An arginine on one helix of the target, a bacterial purine catabolism regulatory protein, was the most distinctive residue of the site: the starting nanobody met it with a side-chain hydrogen bond, a backbone hydrogen bond and a packing contact. Every structure and outcome described here was computed, and none was measured.

Target sequence: MTACPLAGVAAAAAARAEVDRVFDSAQRHPGAIGQVTTVDEARTTVLLDEIVSQVAAQPRLVDPRVRALREQEPMLATTLQAFLDGFGDIGAIAQRLHVHPNTVRYRIRRVEKLLATSLDDPDDRLVLALALRATEV

Starting nanobody: QVQLQESGGGLVQAGGSLRLSCVASGRIFSDYQRVWFRQAPGKERKFVAAIHDDDTFYAESVKGRFTISRDNAKNTVHLQMNSLKPEDTAVYYCHSPRGLSRDWYWGKGTQVTVSS

In silico complex, binder last:
Amino acid sequence: MTACPLAGVAAAAAARAEVDRVFDSAQRHPGAIGQVTTVDEARTTVLLDEIVSQVAAQPRLVDPRVRALREQEPMLATTLQAFLDGFGDIGAIAQRLHVHPNTVRYRIRRVEKLLATSLDDPDDRLVLALALRATEV
Amino acid sequence: QVQLQESGGGLVQAGGSLRLSCVASGRIFSDYQRVWFRQAPGKERKFVAAIHDDDTFYAESVKGRFTISRDNAKNTVHLQMNSLKPEDTAVYYCHSPRGLSRDWYWGKGTQVTVSS
């Protein structure tokens, strides 16, 4: 029997404290007090950075094939990241990466083969997006 | 469940060759990958090679020296390792993922030691 160590009030309290600390850090950046347009605009970026840090700190949360992709096939990893960030817009990706659209399609197909999956599942896309950011740092 | 058994490791002189095998048993589906990882003492596991259908992938450090292949009739994947270097010394693990699911099967590993 395995108990989830993050369930309950203690996990919720730790998460709230972390968000508050991240907010305080954003306010402490040099020159940022008068330059932060809104706390809401910065909050998403800061929260995402914290989530990615937690994923990066726990190697078991990242499929080892994502690390392999980053290390061995950096052009595939870059293309996959652009694909996930841009909701699969092949033309836009091709322009950004300065390649033919068929090259983008080929790279995505190779990624699907390496990961043995389709990229149609929203939860799979989210998990991959986090893993790619976690292995970038 | 799926069980993976590696074999073919051992001690070899630099420049030599070894052939590793990974036999799968239990309920096997054609969409299961086979991936070789290796772990040197005190280091993280590192990708070596993968095969899925007819597509192969190799770590840059082993391209041209290692060849991954499969025999579906025997549910076996091989890693032919040529021109071995002391840096190739590690425990080699067979890994059989299925998509992004949590069906992550690992073998127990086989030791490869390459002496100078």
């Amino acid at each position: 029997m395995t108990a989830c160590p993050l369930a309950g009030v203690a996990a919720a309290a730790a998460a709230r404290a972390e968000v508050d600390r991240v907010f305080d850090s954003a306010q402490r950046h040099p020159g940022a007090i008068g330059q932060v347009t809104t706390v809401d605009e910065a909050r998403t970026t800061v929260l995402l950075d914290e989530i990615v840090s937690q994923v990066a700190a726990q190697p078991r949360l990242v499929d080892p094939r994502v690390r392999a992709l980053r290390e061995q096939e950096p052009m595939l990893a870059t293309t996959l990241q652009a694909f996930l960030d841009g909701f699969g817009d092949i033309g836009a990706i091709a322009q950004r990466l300065h390649v033919h659209p068929n090259t983008v399609r080929y790279r995505i197909r190779r990624v699907e083969k390496l990961l043995a999956t389709s990229l149609d599942d929203p939860d799979d896309r989210l998990v991959l997006a986090l893993a790619l950011r976690a292995t970038e740092v | 469940q799926v069980q993976l058994q590696e074999s073919g490791g051992g001690l070899v002189q630099a420049g030599g060759s070894l052939r590793l095998s990974c036999v799968a048993s239990g309920r096997i589906f054609s969409d299961y990958q086979r991936v070789w990882f290796r772990q040197a003492p005190g280091k993280e596991r590192k990708f070596v090679a993968a095969i899925h259908d007819d597509d192969t992938f190799y770590a840059e450090s082993v391209k041209g020296r290692f060849t991954i292949s499969r025999d579906n009739a025997k549910n076996t994947v091989h890693l032919q390792m040529n021109s071995l270097k002391p840096e190739d010394t590690a425990v080699y693990y067979c890994h059989s993922p299925r998509g992004l699911s949590r069906d992550w099967y690992w073998g127990k590993g086989t030791q490869v030691t390459v002496s100078s």

Residues are numbered sequentially along each chain, without an antibody numbering scheme. The arginine was target R65, held by binder Q33, G99 and P97. The binder's framework lay against target P64, A68 and E71, its CDR2 against K113 and L114, and its CDR3 reached T117, D124 and L128. The starting design served as the first lead.

## G99T

Binder G99, in CDR3, made a backbone hydrogen bond to target R65. With threonine there, the mutant ranked lower and had no reliable predicted pose. Glycine allows backbone angles that a branched residue resists, so the loop may have lost the shape that presented this bond.

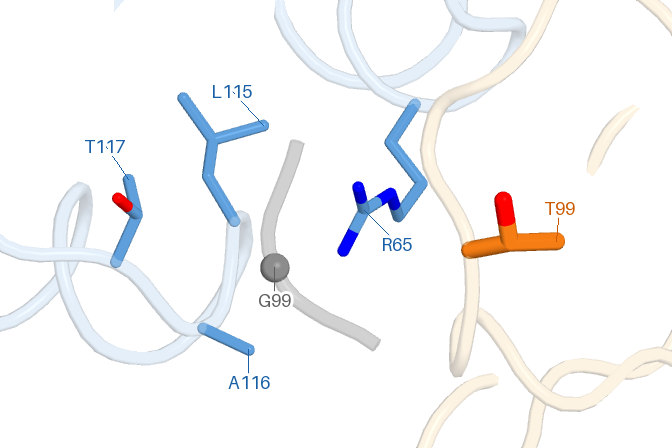
G99T laid onto the earlier pose near target R65, L115, A116 and T117, with the old side chain gray, the new one orange and target residues blue. Only one of the repeated predictions is pictured each time, with dashes for its possible hydrogen bonds; only those that persist from model to model count as bonds in the text.

## G99W

Tryptophan was tried at the same glycine, whose only contact was that bond to target R65. This mutant also ranked below the current lead, and its placement was uncertain. Since two very different side chains both fell short, the position probably needed glycine's flexibility or its small size.

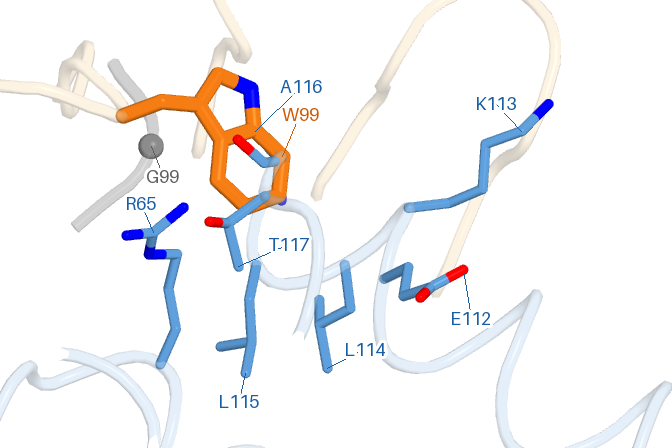
G99W laid onto the earlier pose, with target R65 and E112 through T117.

## A59V

Binder A59, in CDR2, rested against target Q72. Changing it to valine lowered the ranking. No dependable pose emerged, so the contacts offered no explanation, though branching next to the backbone may have been awkward here.

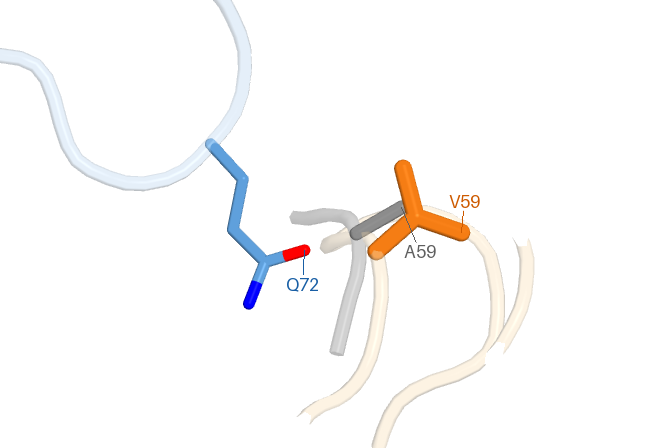
A59V beside target Q72.

## L100I

Binder L100, in CDR3, packed against target T117, D124 and L128. The isoleucine mutant ranked far higher and became the current lead. I100 kept those partners, added target L115 and V127, and made a backbone hydrogen bond to D124. Its neighbor, binder S101, gained hydrogen bonds to D124 and packing against V127, while binder A59 slipped away from target Q72. The two isomers differ only in where they branch, so shape was the likely cause: isoleucine seemed to seat the loop better on this largely nonpolar patch.

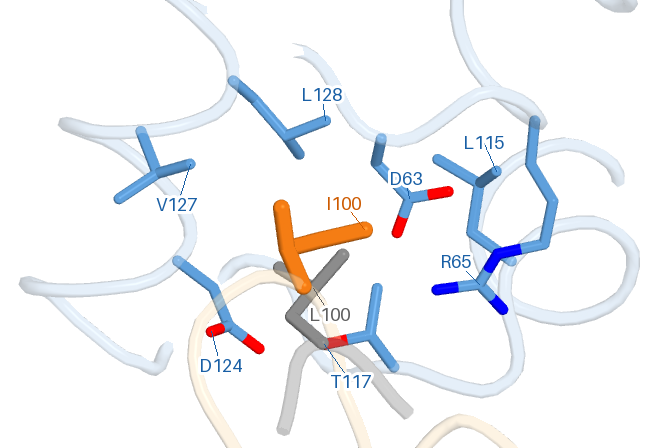
L100I among target L115, T117, D124, V127 and L128.

## Y58W

Binder Y58, in CDR2, only grazed target Q72. Tryptophan in its place ranked far below the current lead and left the complex without a trustworthy pose. So marginal a contact did not explain the drop. The tyrosine may have mattered more to the nanobody's own structure.

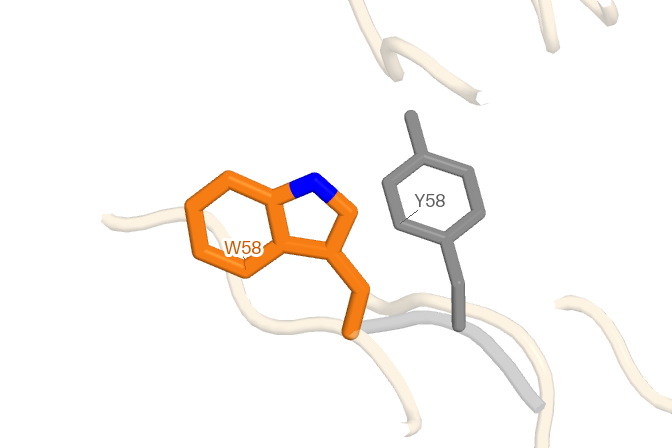
Y58W, with no target residue near enough to be drawn.

## P97Y

Binder P97, in CDR3, lay against target R65. The ranking fell steeply with tyrosine, and the binder could not be placed with confidence. A large aromatic ring probably crowded the space beside the arginine.

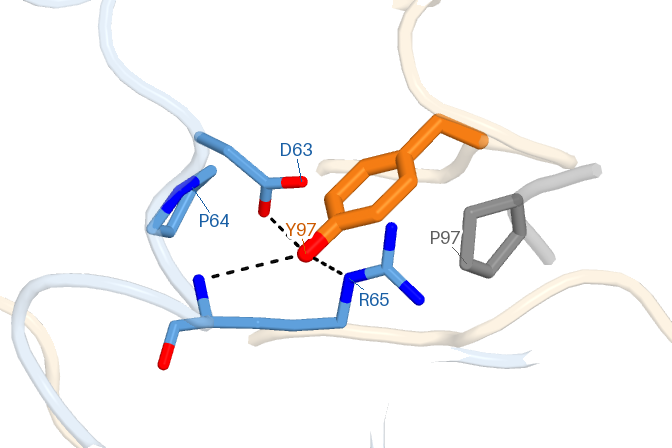
P97Y next to target D63, P64 and R65.

## F57L

In the current lead, binder F57 of CDR2 packed against target K113 and L114. The leucine mutant ranked far lower. L57 kept L114 but traded K113 for R65, A68 and Q72. Elsewhere, binder F47 gained contacts with target P64 and R65, while the salt bridge from binder K46 to target E71 disappeared, as did packing on A116 and V127. The smaller side chain may have let the binder settle differently, at a cost that its new contacts did not repay.

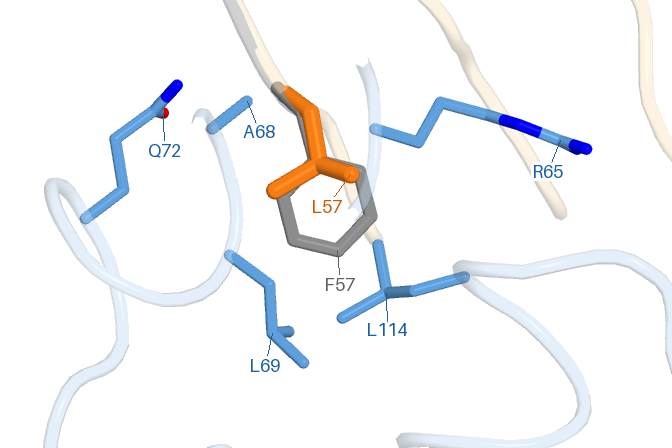
F57L with the old binder laid onto the new pose, near target R65, A68, L69, Q72 and L114.

## A59E

By now binder A59 was only brushing target Q72. Glutamate left the ranking about level, and the substitution was not kept. E59 packed against Q72, and binder W104 picked up target P64. Tolerance of this longer side chain suggested that valine's earlier trouble lay in its shape or chemistry more than its size.

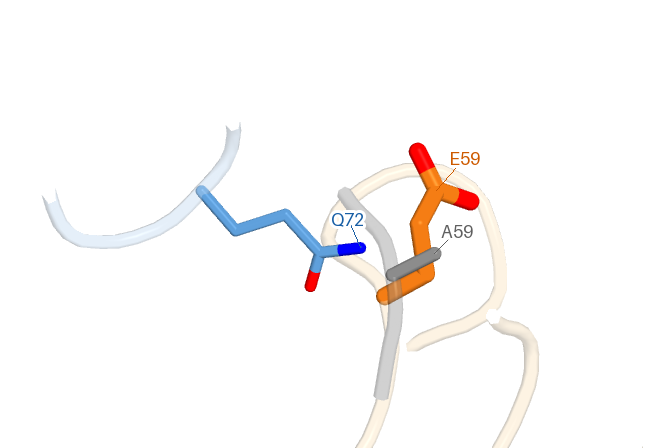
A59E beside target Q72.

## S101V

Binder S101 hydrogen-bonded to target D124 through both its backbone and its hydroxyl, and touched V127. With valine, the mutant ranked far beneath the current lead. V101 kept the backbone bond and packed against target D123 and V127, and binder G99 gained a backbone bond to target A116. The hydroxyl bond was gone, however, and placing a nonpolar group beside two aspartates was the likely penalty.

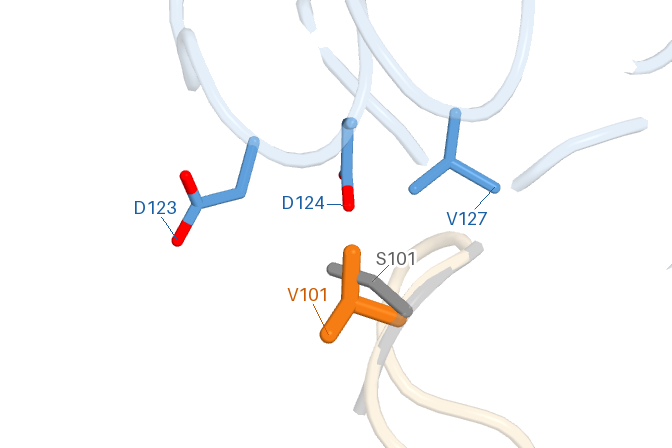
S101V near target D123, D124 and V127.

## R34Q

Binder R34, in CDR1, had no steady contact with the target. The glutamine mutant ranked higher and took over as the current lead. Q34 made no lasting contact either, and the only addition was packing between binder S101 and target D124. The contacts did not account for the gain, which may have come indirectly from removing a charge or altering support for CDR3.

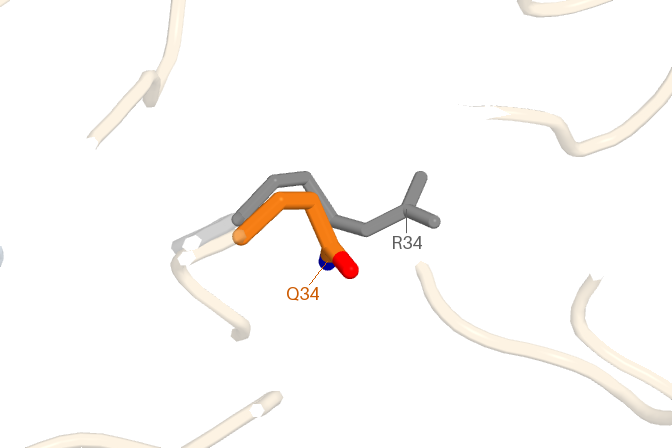
R34Q, with no target residue close enough to be shown.

## R102K

Binder R102, in CDR3, formed salt bridges with target D121 and D124. Lysine ranked about the same, so arginine stayed. K102 preserved both bridges, while binder E44 came close to the like-charged target E71. The two aspartates appeared to accept either positive side chain.

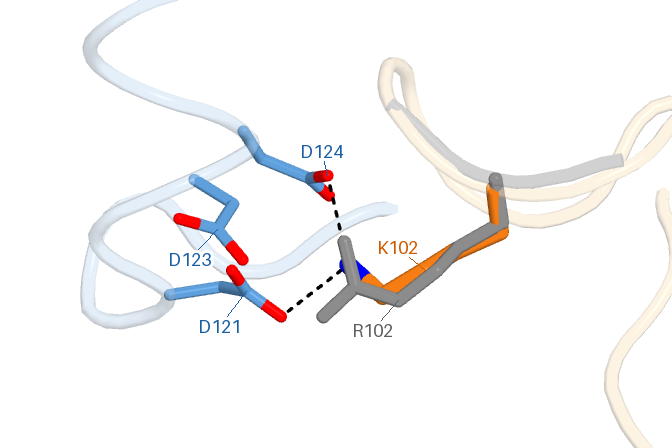
R102K facing target D121, D123 and D124.

## F57W + P97V

Binder F57 had been lying against target K113 and L114, and binder P97 against R65. Together the substitutions ranked higher, and this mutant became the current lead. W57 packed against target A68, L69 and L114, while V97 kept the contact with R65. Binder D55 regained a salt bridge to target K113, and binder S101 formed hydrogen bonds to target D63. Binder I100 lost its contacts with L115 and V127 and its backbone bond to D124.

The broad indole plausibly bridged nonpolar residues on two target helices, while valine remained compact enough to sit beside the arginine. Neither substitution was tested alone, so the gain belonged to the pair.

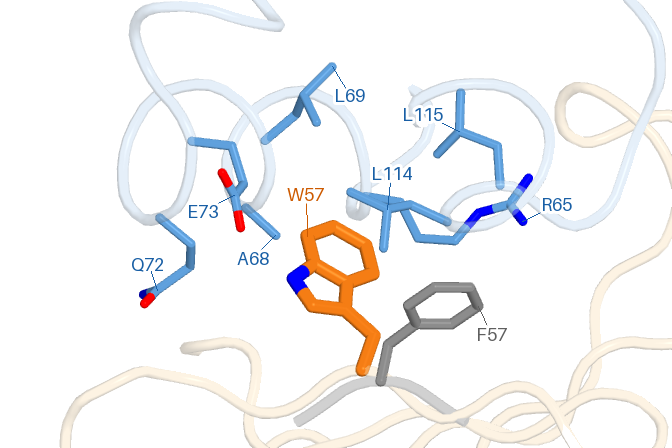
F57W, shown from the double mutant, near target A68, L69, Q72 and L114.

## V35S + I100K

Binder V35, in CDR1, had only a faint contact with target R65, whereas binder I100 packed against T117, D124 and L128. This pair ranked far lower and gave no convincing pose. Lysine may have brought a charge into a patch that preferred hydrocarbon, or serine may have weakened the nanobody's own packing. The two effects could not be separated.

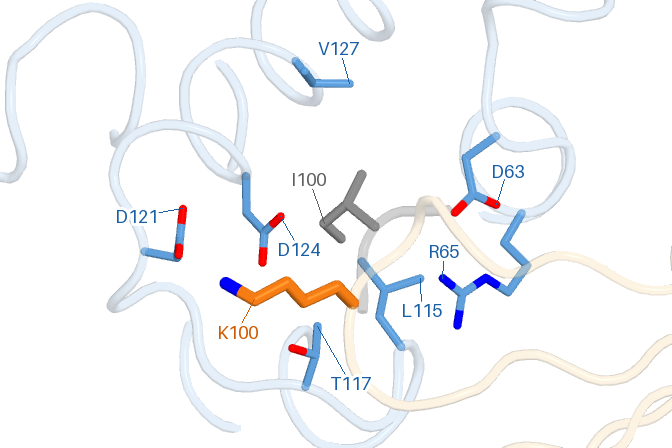
I100K from the double mutant, laid onto the earlier pose near target L115, T117, D121, D124 and V127.

## V97F + I100L

Binder V97 touched target R65, and binder I100 covered T117, D124 and L128. The double mutant fell far below the current lead, with no settled placement on the target. Both substitutions may have contributed: phenylalanine echoed the earlier tyrosine at position 97, and leucine reversed the earlier gain at position 100.

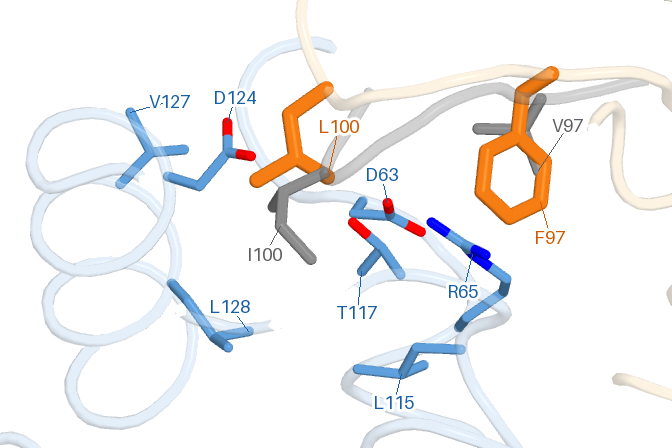
V97F + I100L laid onto the earlier pose, with target R65, T117, D124 and L128.

## V97S

Serine alone replaced binder V97, which packed against target R65. The mutant ranked lower. S97 hydrogen-bonded to R65, but the pose shifted. Binder F37, E44 and F47 gained contacts with target R65, P59 and P64, respectively. Lost were binder G99's backbone bond to R65, binder K46's salt bridge to E71 and binder W57's packing against L69. A compact nonpolar residue seemed to position the arginine better than a new polar partner did.

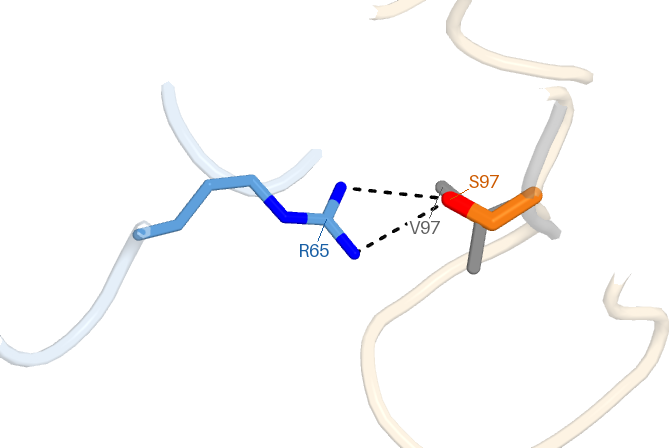
V97S beside target R65, with the old binder laid onto the new pose.

## D55Y + I100K

Binder D55, in CDR2, packed against target K113 and formed a salt bridge with it, while binder I100 sat on T117, D124 and L128. The combination ranked far lower, and no credible pose was found. Tyrosine removed the charge that paired with K113, and lysine removed a branched nonpolar side chain. Lysine at position 100 was common to two large drops, which made it suspect, but it was never tested alone.

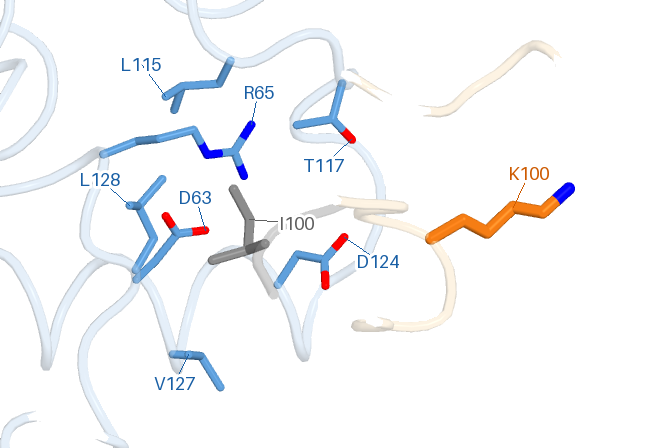
I100K from the mutant that also carried D55Y, laid onto the earlier pose near target T117, D124, V127 and L128.

## D55E

Glutamate lengthened binder D55, the salt-bridge partner of target K113, by one carbon. The ranking was essentially unchanged, and aspartate was retained. E55 still packed against K113 but formed its salt bridge with target R110. With two basic residues in reach, one pairing apparently served as well as the other.

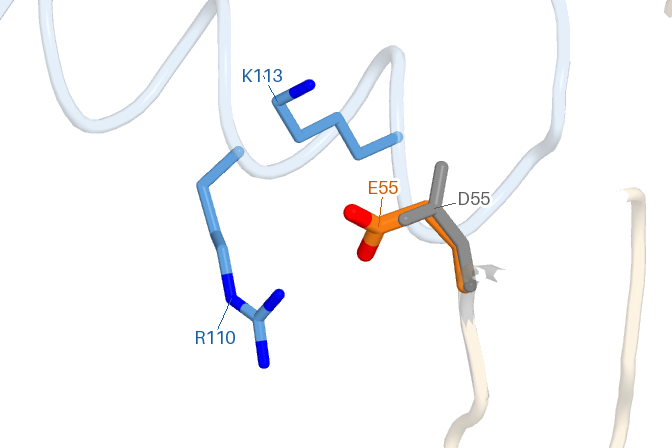
D55E near target R110 and K113.

## I100H

Histidine alone replaced binder I100 at its contact with target T117, D124 and L128. The mutant ranked far lower than the current lead, and its pose was unresolved. A flat, polar ring probably matched this patch poorly, consistent with a surface selective enough to distinguish isoleucine from leucine.

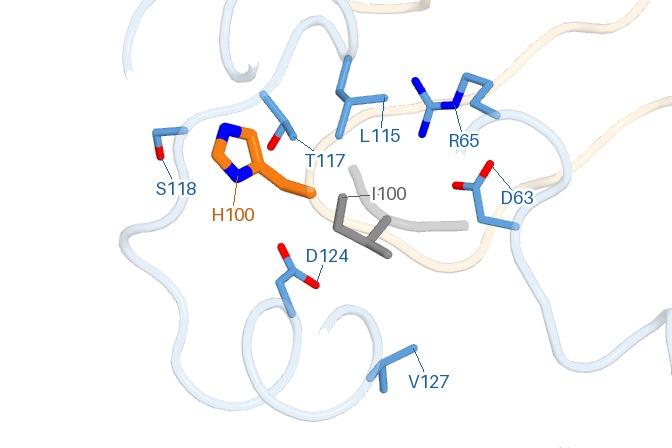
I100H laid onto the earlier pose near target L115, T117, D124 and V127.

## What the target wants

The best design carried R34Q + F57W + P97V + L100I. It ranked far higher than the start, and its interface was predicted with confidence.

Final nanobody: QVQLQESGGGLVQAGGSLRLSCVASGRIFSDYQQVWFRQAPGKERKFVAAIHDDDTWYAESVKGRFTISRDNAKNTVHLQMNSLKPEDTAVYYCHSVRGISRDWYWGKGTQVTVSS

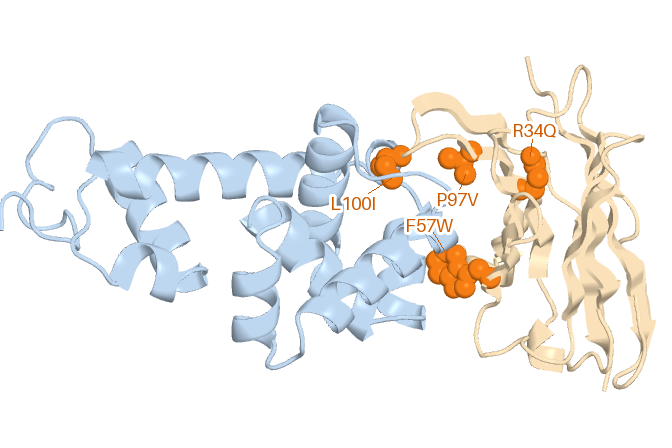
The whole final complex, with the target pale blue, the binder pale orange and the side chains that differ from the start as orange spheres.

Around target R65, the predictions favored glycine at binder position 99 and a compact nonpolar residue at 97, with binder Q33 supplying a side-chain hydrogen bond. On target T117, D124 and L128, they favored isoleucine at binder position 100. Beside it, the nearby target aspartates were best served by serine at 101 and a positive residue at 102, either arginine or lysine.

In CDR2, the predictions favored a large aromatic at binder position 57 against target L114, with tryptophan also reaching A68 and L69 when paired with V97. Either acidic residue at binder position 55 suited the basic target patch of R110 and K113. Glutamine was preferred to arginine at binder position 34, despite having no steady contact. Binder F37 and W106 on target P64, F47 on A68, K46 on E71 and E60 on Q72 completed the modelled interface, but were never varied.

The predictions argued against threonine or tryptophan at binder position 99, aromatics or serine at 97, leucine at 57, tryptophan at 58, and valine at 59 or 101. At position 100 they disfavored leucine, histidine and probably lysine. New contacts alone were a poor guide, since several mutants gained them while giving up others and ranked lower.